Designing a minibinder against a DUF1871 protein

How does a small helical protein hold on to a surface where carboxylates sit right beside greasy side chains? Covering hydrophobic groups is generally rewarding, but taking water away from a charge is costly unless a partner replaces it. That was the problem at this site on a DUF1871 domain-containing protein from Bacillales. All structures here were computed, and the outcomes reflect predictions about the interface, not measured affinities.

The target sequence: MNTAEMNTQLVLLLKKWDPFKVGPNHYDTEIADVIQATHSTEDSKHLAGAIQHIYEFSFEEFIPFIHCEVIAEKLLHIKNQASCSL

The starting 80-residue binder: MADEVLEEFKRIFERLAKKYNLSRKHKLIFRREIRSIKRRIKRRLEGGESEEEIAREIREELRQFLIDLLREALEEARRQ

Co-folded model of the target and the binder:
Amino acid sequence: MNTAEMNTQLVLLLKKWDPFKVGPNHYDTEIADVIQATHSTEDSKHLAGAIQHIYEFSFEEFIPFIHCEVIAEKLLHIKNQASCSL
Amino acid sequence: MADEVLEEFKRIFERLAKKYNLSRKHKLIFRREIRSIKRRIKRRLEGGESEEEIAREIREELRQFLIDLLREALEEARRQ
Repeated sequence: MNTAEMNTQLVLLLKKWDPFKVGPNHYDTEIADVIQATHSTEDSKHLAGAIQHIYEFSFEEFIPFIHCEVIAEKLLHIKNQASCSL
Repeated sequence: MADEVLEEFKRIFERLAKKYNLSRKHKLIFRREIRSIKRRIKRRLEGGESEEEIAREIREELRQFLIDLLREALEEARRQ
């Protein structure tokens, strides 16, 4: 899986997540920031904190950390599959 | 100046939200948009752009955003 295919899968995952139920197309800025964070860390708890911060800052609405951890683990799984090239 | 445009549109949105009984979903979308625009204004001012030009463009952007948001909300209400 190349980098473009990986980023497409990351975008689709985050659009589908829709944590505030506002629809998939209302998160473009947050998704871009989370993708950048996903490329910068291998630690799911660190990434979960970044996700929580990014979304809660934009919307002024809380997301349970556990929900952010689930998404972070999925994002890192996709990134790790791309690195394995298998 | 740009802040005054944002406060003007917050009042307009409050009026529209009450008149059309807009849902929490649409209130969250508006709140997020306002915060996004505030960050962009700060960046543009730091980059040396004219405050007058920023305010003019933000006013037009917010006008179009509210039209689109209201259209979406009314279409959802009609389908119910």

The binder presented its second helix to the target. Its Lys25, Leu28 and Ile29 gathered around the target's Val22, while Arg24, Arg31, Arg32 and Arg35 reached the target's Glu30, Glu60 and Glu61. Each candidate was built on, and compared with, the best design so far, which I call the baseline.

Replacing lysine 25 with glutamate, on the binder's second helix, came out behind in the prediction. Both side chains rested against Val22 in a target loop, so the contacts did not explain the loss. Putting a negative charge near an acidic surface may have been the cost.

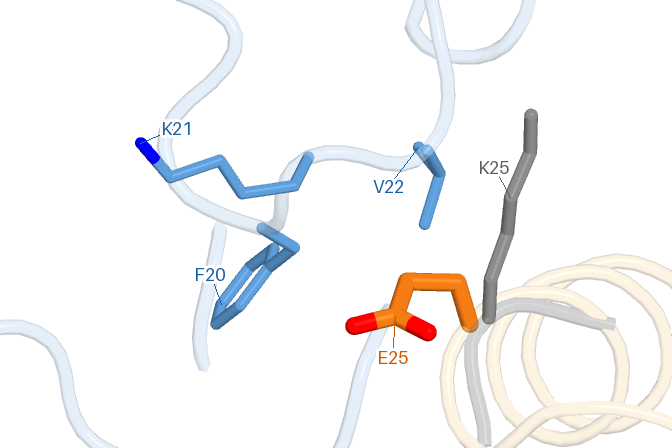
Lysine 25 to glutamate near the target's Phe20, Lys21 and Val22, with the old side chain gray, the new one orange and target residues blue. Here and below, any dashes link polar atoms that lie close in one sampled model; the text goes by what most predictions agree on, which may be fewer bonds.

Arginine 32 to lysine, on the same helix, was disfavored by the calculation. The arginine had formed a salt bridge with the target's Glu30, hydrogen bonded to Thr29 and lain against Ser58 and Phe59. Lysine kept the bridge and the packing but traded Thr29 for the backbone of His26, while the binder's Leu28 picked up the target's Phe20 and Phe59. Charge alone was apparently not enough, perhaps because arginine's flat guanidinium group offers more hydrogen bonding directions.

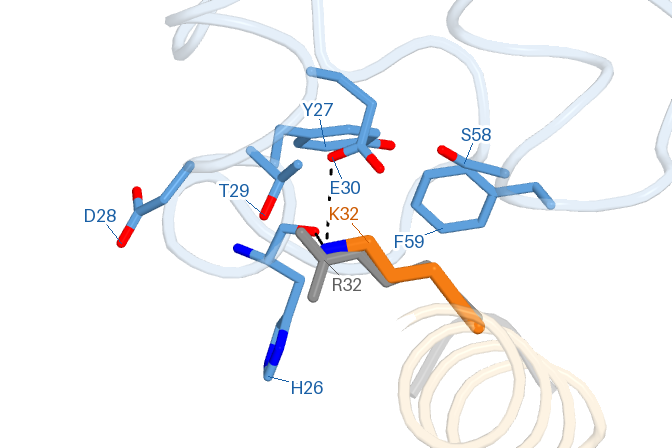
Arginine 32 to lysine among the target's His26, Thr29, Glu30, Ser58 and Phe59.

Isoleucine 29 to glycine together with arginine 32 to asparagine fell far behind. No reliable bound arrangement emerged. Glycine removed the side chain that had covered the target's Val22 and His26, and tends to loosen a helix, while asparagine lacked the reach and charge that had served Glu30. Either replacement could have been responsible.

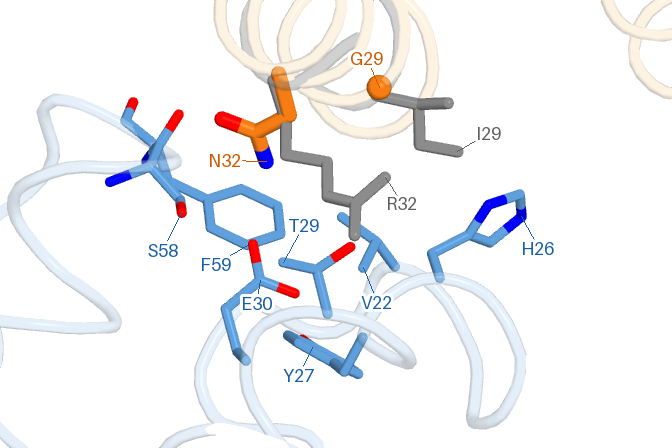
Isoleucine 29 to glycine and arginine 32 to asparagine, laid onto the earlier design's pose, near the target's Val22, His26, Glu30 and Phe59.

The calculation strongly disfavored lysine 25 to tyrosine. Lysine had leaned on the target's Val22, but with tyrosine the binder could not be placed with confidence. A rigid ring may fit poorly beside this loop. Like glutamate, it also gave up the positive charge, which could have contributed to both results.

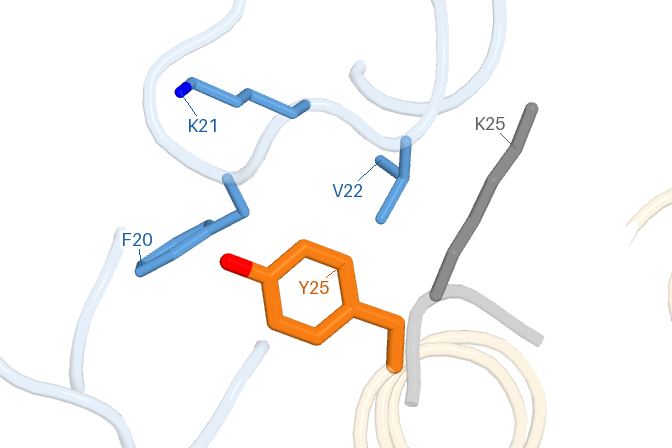
Lysine 25 to tyrosine beside the target's Phe20, Lys21 and Val22.

Arginine 35 to lysine, further along the second helix, left the prediction about level, and the baseline stayed. Lysine reproduced the arginine's hydrogen bond to the backbone of the target's Phe57, its packing against Phe57 and Glu60, and its salt bridge with Glu60. Unlike position 32, this spot seemed to accept either basic group.

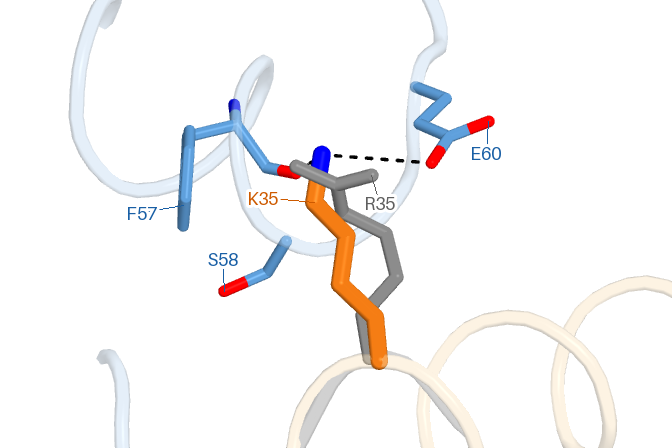
Arginine 35 to lysine next to the target's Phe57, Ser58 and Glu60.

With arginine 35 to tyrosine, the candidate came out behind. The ring settled against the target's Phe57 and Ser58, and the binder's Arg32 added packing against Glu30, but the backbone hydrogen bond and the salt bridge from position 35 were gone. Aromatic contact was probably a poor substitute for those polar links.

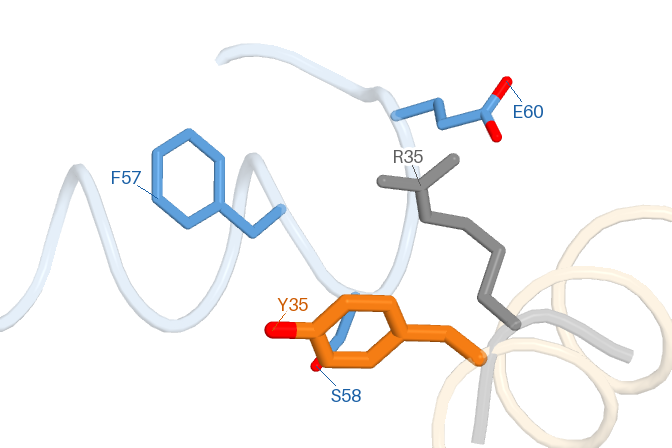
Arginine 35 to tyrosine with the target's Phe57, Ser58 and Glu60.

Arginine 31 to leucine, combined with arginine 32 to methionine, was heavily disfavored. The modelled complex had no dependable orientation. These neighbors on the second helix had supplied salt bridges to the target's Glu61 and Glu30, respectively, and hydrogen bonds besides. Hydrophobic side chains could provide neither, although the pair did not reveal how the damage was divided.

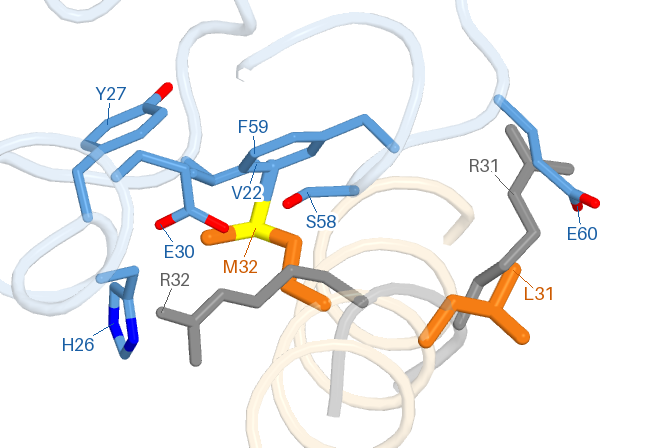
Arginine 31 to leucine and arginine 32 to methionine near the target's Glu30, Ser58, Phe59 and Glu60.

Arginine 31 to methionine, on its own, finished behind the baseline. Arginine had hydrogen bonded to the backbone of the target's Phe59 and Glu60, lain along Glu60 and paired with Glu61. Methionine made no lasting contact. Since it is also long and flexible, the missing ingredient was probably the charged, hydrogen-donating tip.

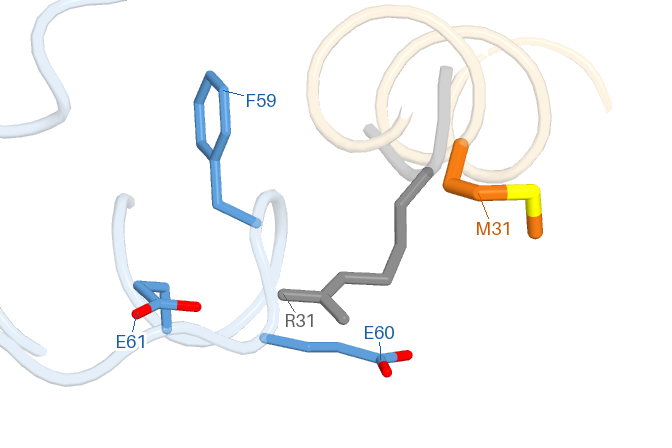
Arginine 31 to methionine by the target's Phe59, Glu60 and Glu61.

Serine 36 to valine came out ahead in the prediction and became the baseline. Serine, a turn beyond Arg32, had made no consistent contact, whereas valine reached Thr29 on a target helix. The binder's Leu28 also gained contact with the target's Phe20 and Phe59. Threonine has a methyl group to offer, so a little added nonpolar contact plausibly explained the gain.

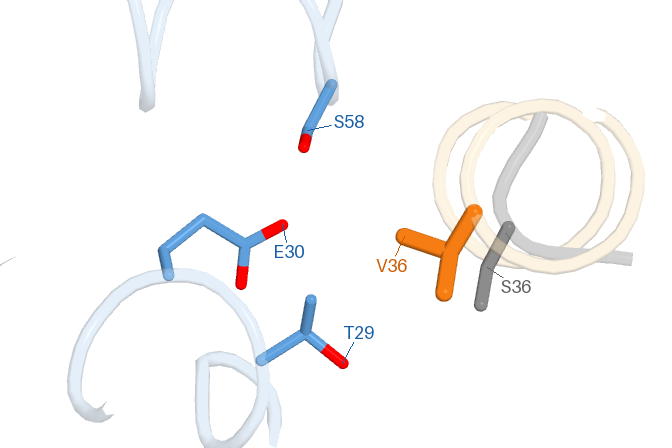
Serine 36 to valine near the target's Thr29, Glu30 and Ser58.

Glycine 47 to alanine made no real difference to the calculation and was not kept. At the far end of the second helix, neither residue engaged the target, so the extra methyl group presumably had nothing to contribute to the interface.

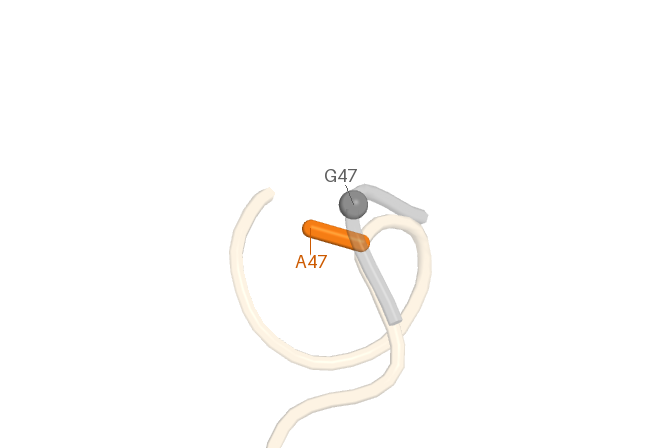
Glycine 47 to alanine, with no target residue close enough to be drawn.

The prediction put arginine 35 to leucine behind the baseline. Leucine still touched the target's Glu60 but could make neither the salt bridge with it nor the hydrogen bond to the Phe57 backbone. The binder's Arg31 also lost its packing against Glu60. As with tyrosine, bulk seemed unable to make up for lost polar bonds.

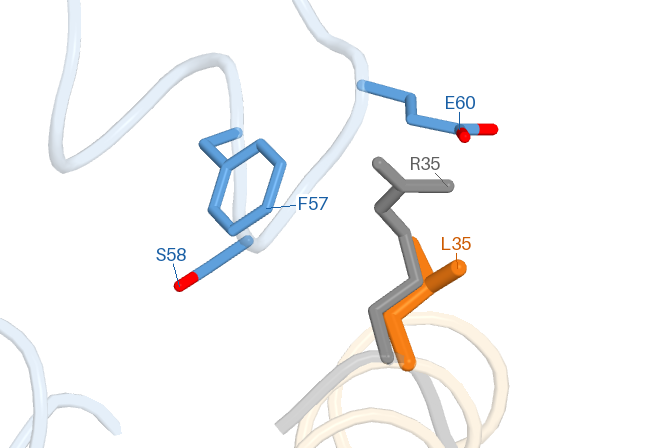
Arginine 35 to leucine alongside the target's Phe57, Ser58 and Glu60.

Arginine 35 to asparagine, paired with arginine 40 to aspartate, was favored by the calculation, and both were carried forward. Asparagine gave up the salt bridge but hydrogen bonded to the target's Glu60 and to the backbone of Ser58, nestling against that serine. The binder's Arg31 lost its bond to the Glu60 backbone. Position 40, on the same helix, had no stable target contact before or after. The compact amide is the tempting explanation, but neither replacement was tested alone, so the credit belongs to the pair.

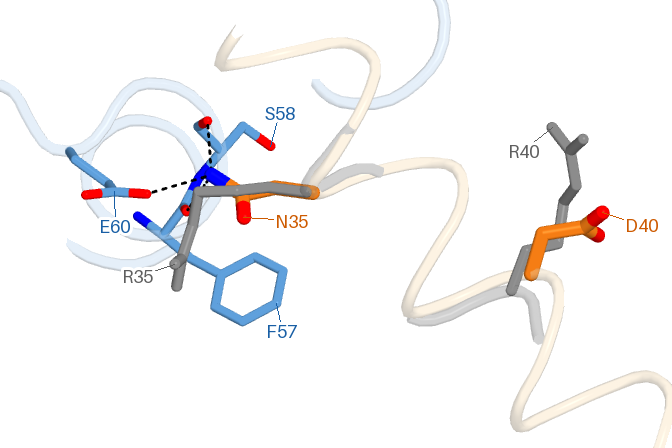
Arginine 35 to asparagine and arginine 40 to aspartate, with the target's Phe57, Ser58 and Glu60.

Arginine 32 to glutamate landed far behind in the prediction. In this baseline the arginine bonded to the target's His26 backbone as well as Thr29 and Glu30, and lay against Ser58 and Phe59. Glutamate merely grazed His26, the binder shifted position, and its Leu28 lost a contact with the target's Glu61. Repulsion from Glu30, where there had been attraction, was a likely cause.

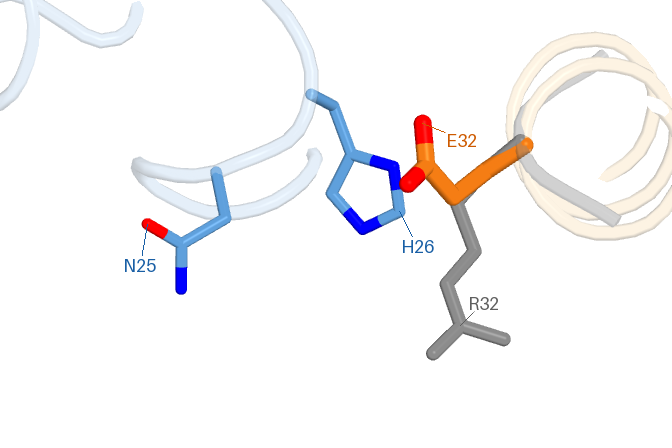
Arginine 32 to glutamate near the target's Asn25 and His26, with the old binder laid onto the new pose.

Asparagine 35 to glycine was disfavored by a wide margin. The hydrogen bonds to the target's Ser58 and Glu60 vanished, and the losses spread along the binder: Leu28 left Val22, Val36 left Thr29, and Arg39 lost a salt bridge it had been making with the target's Asp33. This suggested that the asparagine helped seat the whole helix, though glycine's flexibility may have added to the harm.

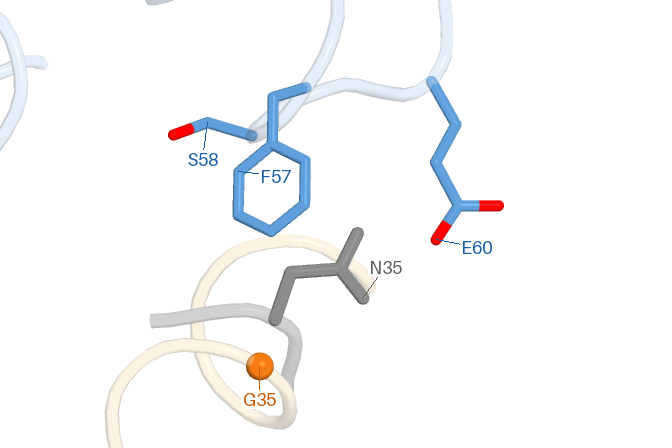
Asparagine 35 to glycine beside the target's Phe57, Ser58 and Glu60.

Changing arginine 32 to isoleucine put the candidate far behind. The prediction no longer settled on a trustworthy complex. A short, branched hydrocarbon might seem to suit the target's Phe59, but it could not replace the bonds to His26, Thr29 and Glu30. Greasiness apparently could not stand in for that polar network.

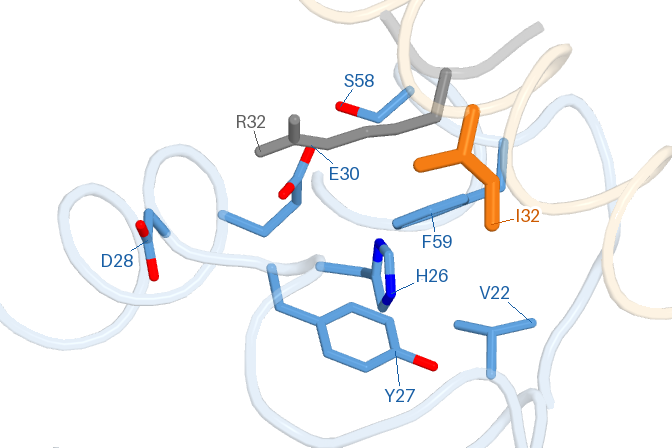
Arginine 32 to isoleucine among the target's His26, Glu30, Ser58 and Phe59.

The calculation favored valine 36 to leucine, which became the baseline. Leucine kept the contact with the target's Thr29, and the binder's Arg32 now also lay against Glu30. The contacts changed little, but leucine reaches further and suits a helix better than valine, and either property might have helped.

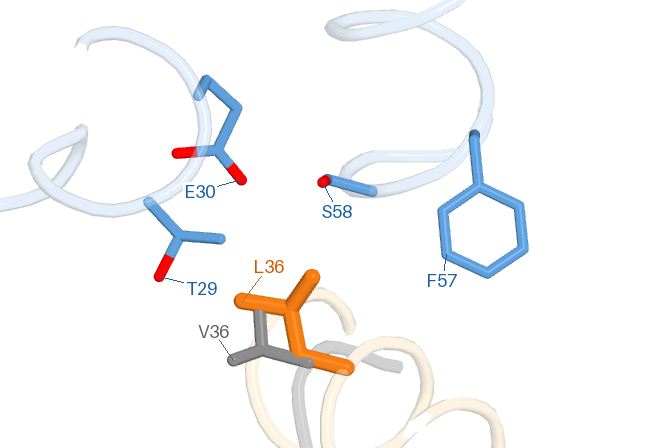
Valine 36 to leucine near the target's Thr29, Glu30, Phe57 and Ser58.

Leucine 28 to valine, together with glutamate 72 to aspartate, came out far behind. On the second helix, valine kept the target's Val22 but exchanged Glu61 for Phe59. On the third helix, aspartate lost the hydrogen bond that glutamate had made to the target's His26. Each side chain became one carbon shorter, so reach may have mattered, but their effects could not be separated.

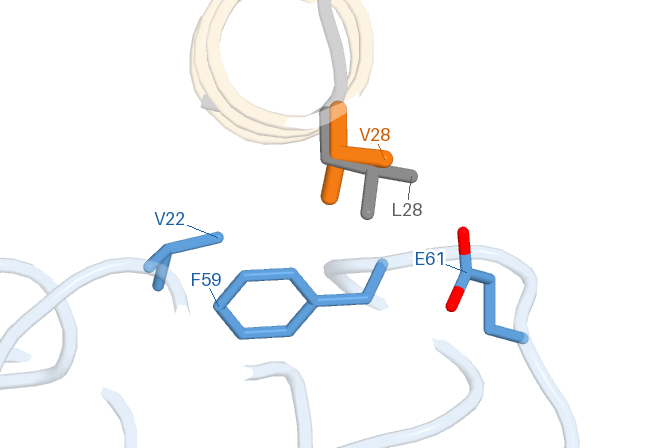
Leucine 28 to valine, from the candidate that also carried glutamate 72 to aspartate, near the target's Val22, Phe59 and Glu61.

The best design overall therefore carried arginine 35 to asparagine, serine 36 to leucine (by way of valine) and arginine 40 to aspartate. It came out far ahead of the start, with a confidently predicted interface.

Its sequence: MADEVLEEFKRIFERLAKKYNLSRKHKLIFRREINLIKRDIKRRLEGGESEEEIAREIREELRQFLIDLLREALEEARRQ

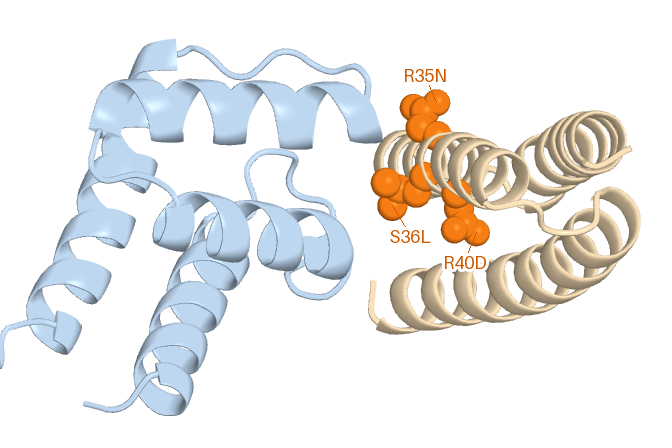
The final complex, with the target pale blue, the binder pale orange and the side chains that differ from the start as orange spheres.

What the predictions favor against this target is a helix with well-placed hydrogen bond donors in the middle and nonpolar contact on either side. The binder's position 32 calls for arginine, spanning the target's His26, Thr29, Glu30, Ser58 and Phe59, and position 31 for arginine facing the Phe59 backbone and Glu61. Position 35 wants a side chain that bonds to both Glu60 and the backbone around Phe57 and Ser58. Arginine and lysine served about equally, and asparagine did better in the company of Asp40.

On the flanks, the predictions favor leucine at binder position 36 against the target's Thr29, and lysine at 25 beside Val22. The binder's Leu28, Ile29 and Glu72 seem worth keeping, though they were only changed in pairs, and the salt bridges from Arg24 to Glu61 and Arg39 to Asp33 were never tested directly. The replacements to avoid are glutamate at 25 or 32, tyrosine at 25 or 35, glycine at 35, and hydrophobic side chains in place of the donors at 31, 32 and 35.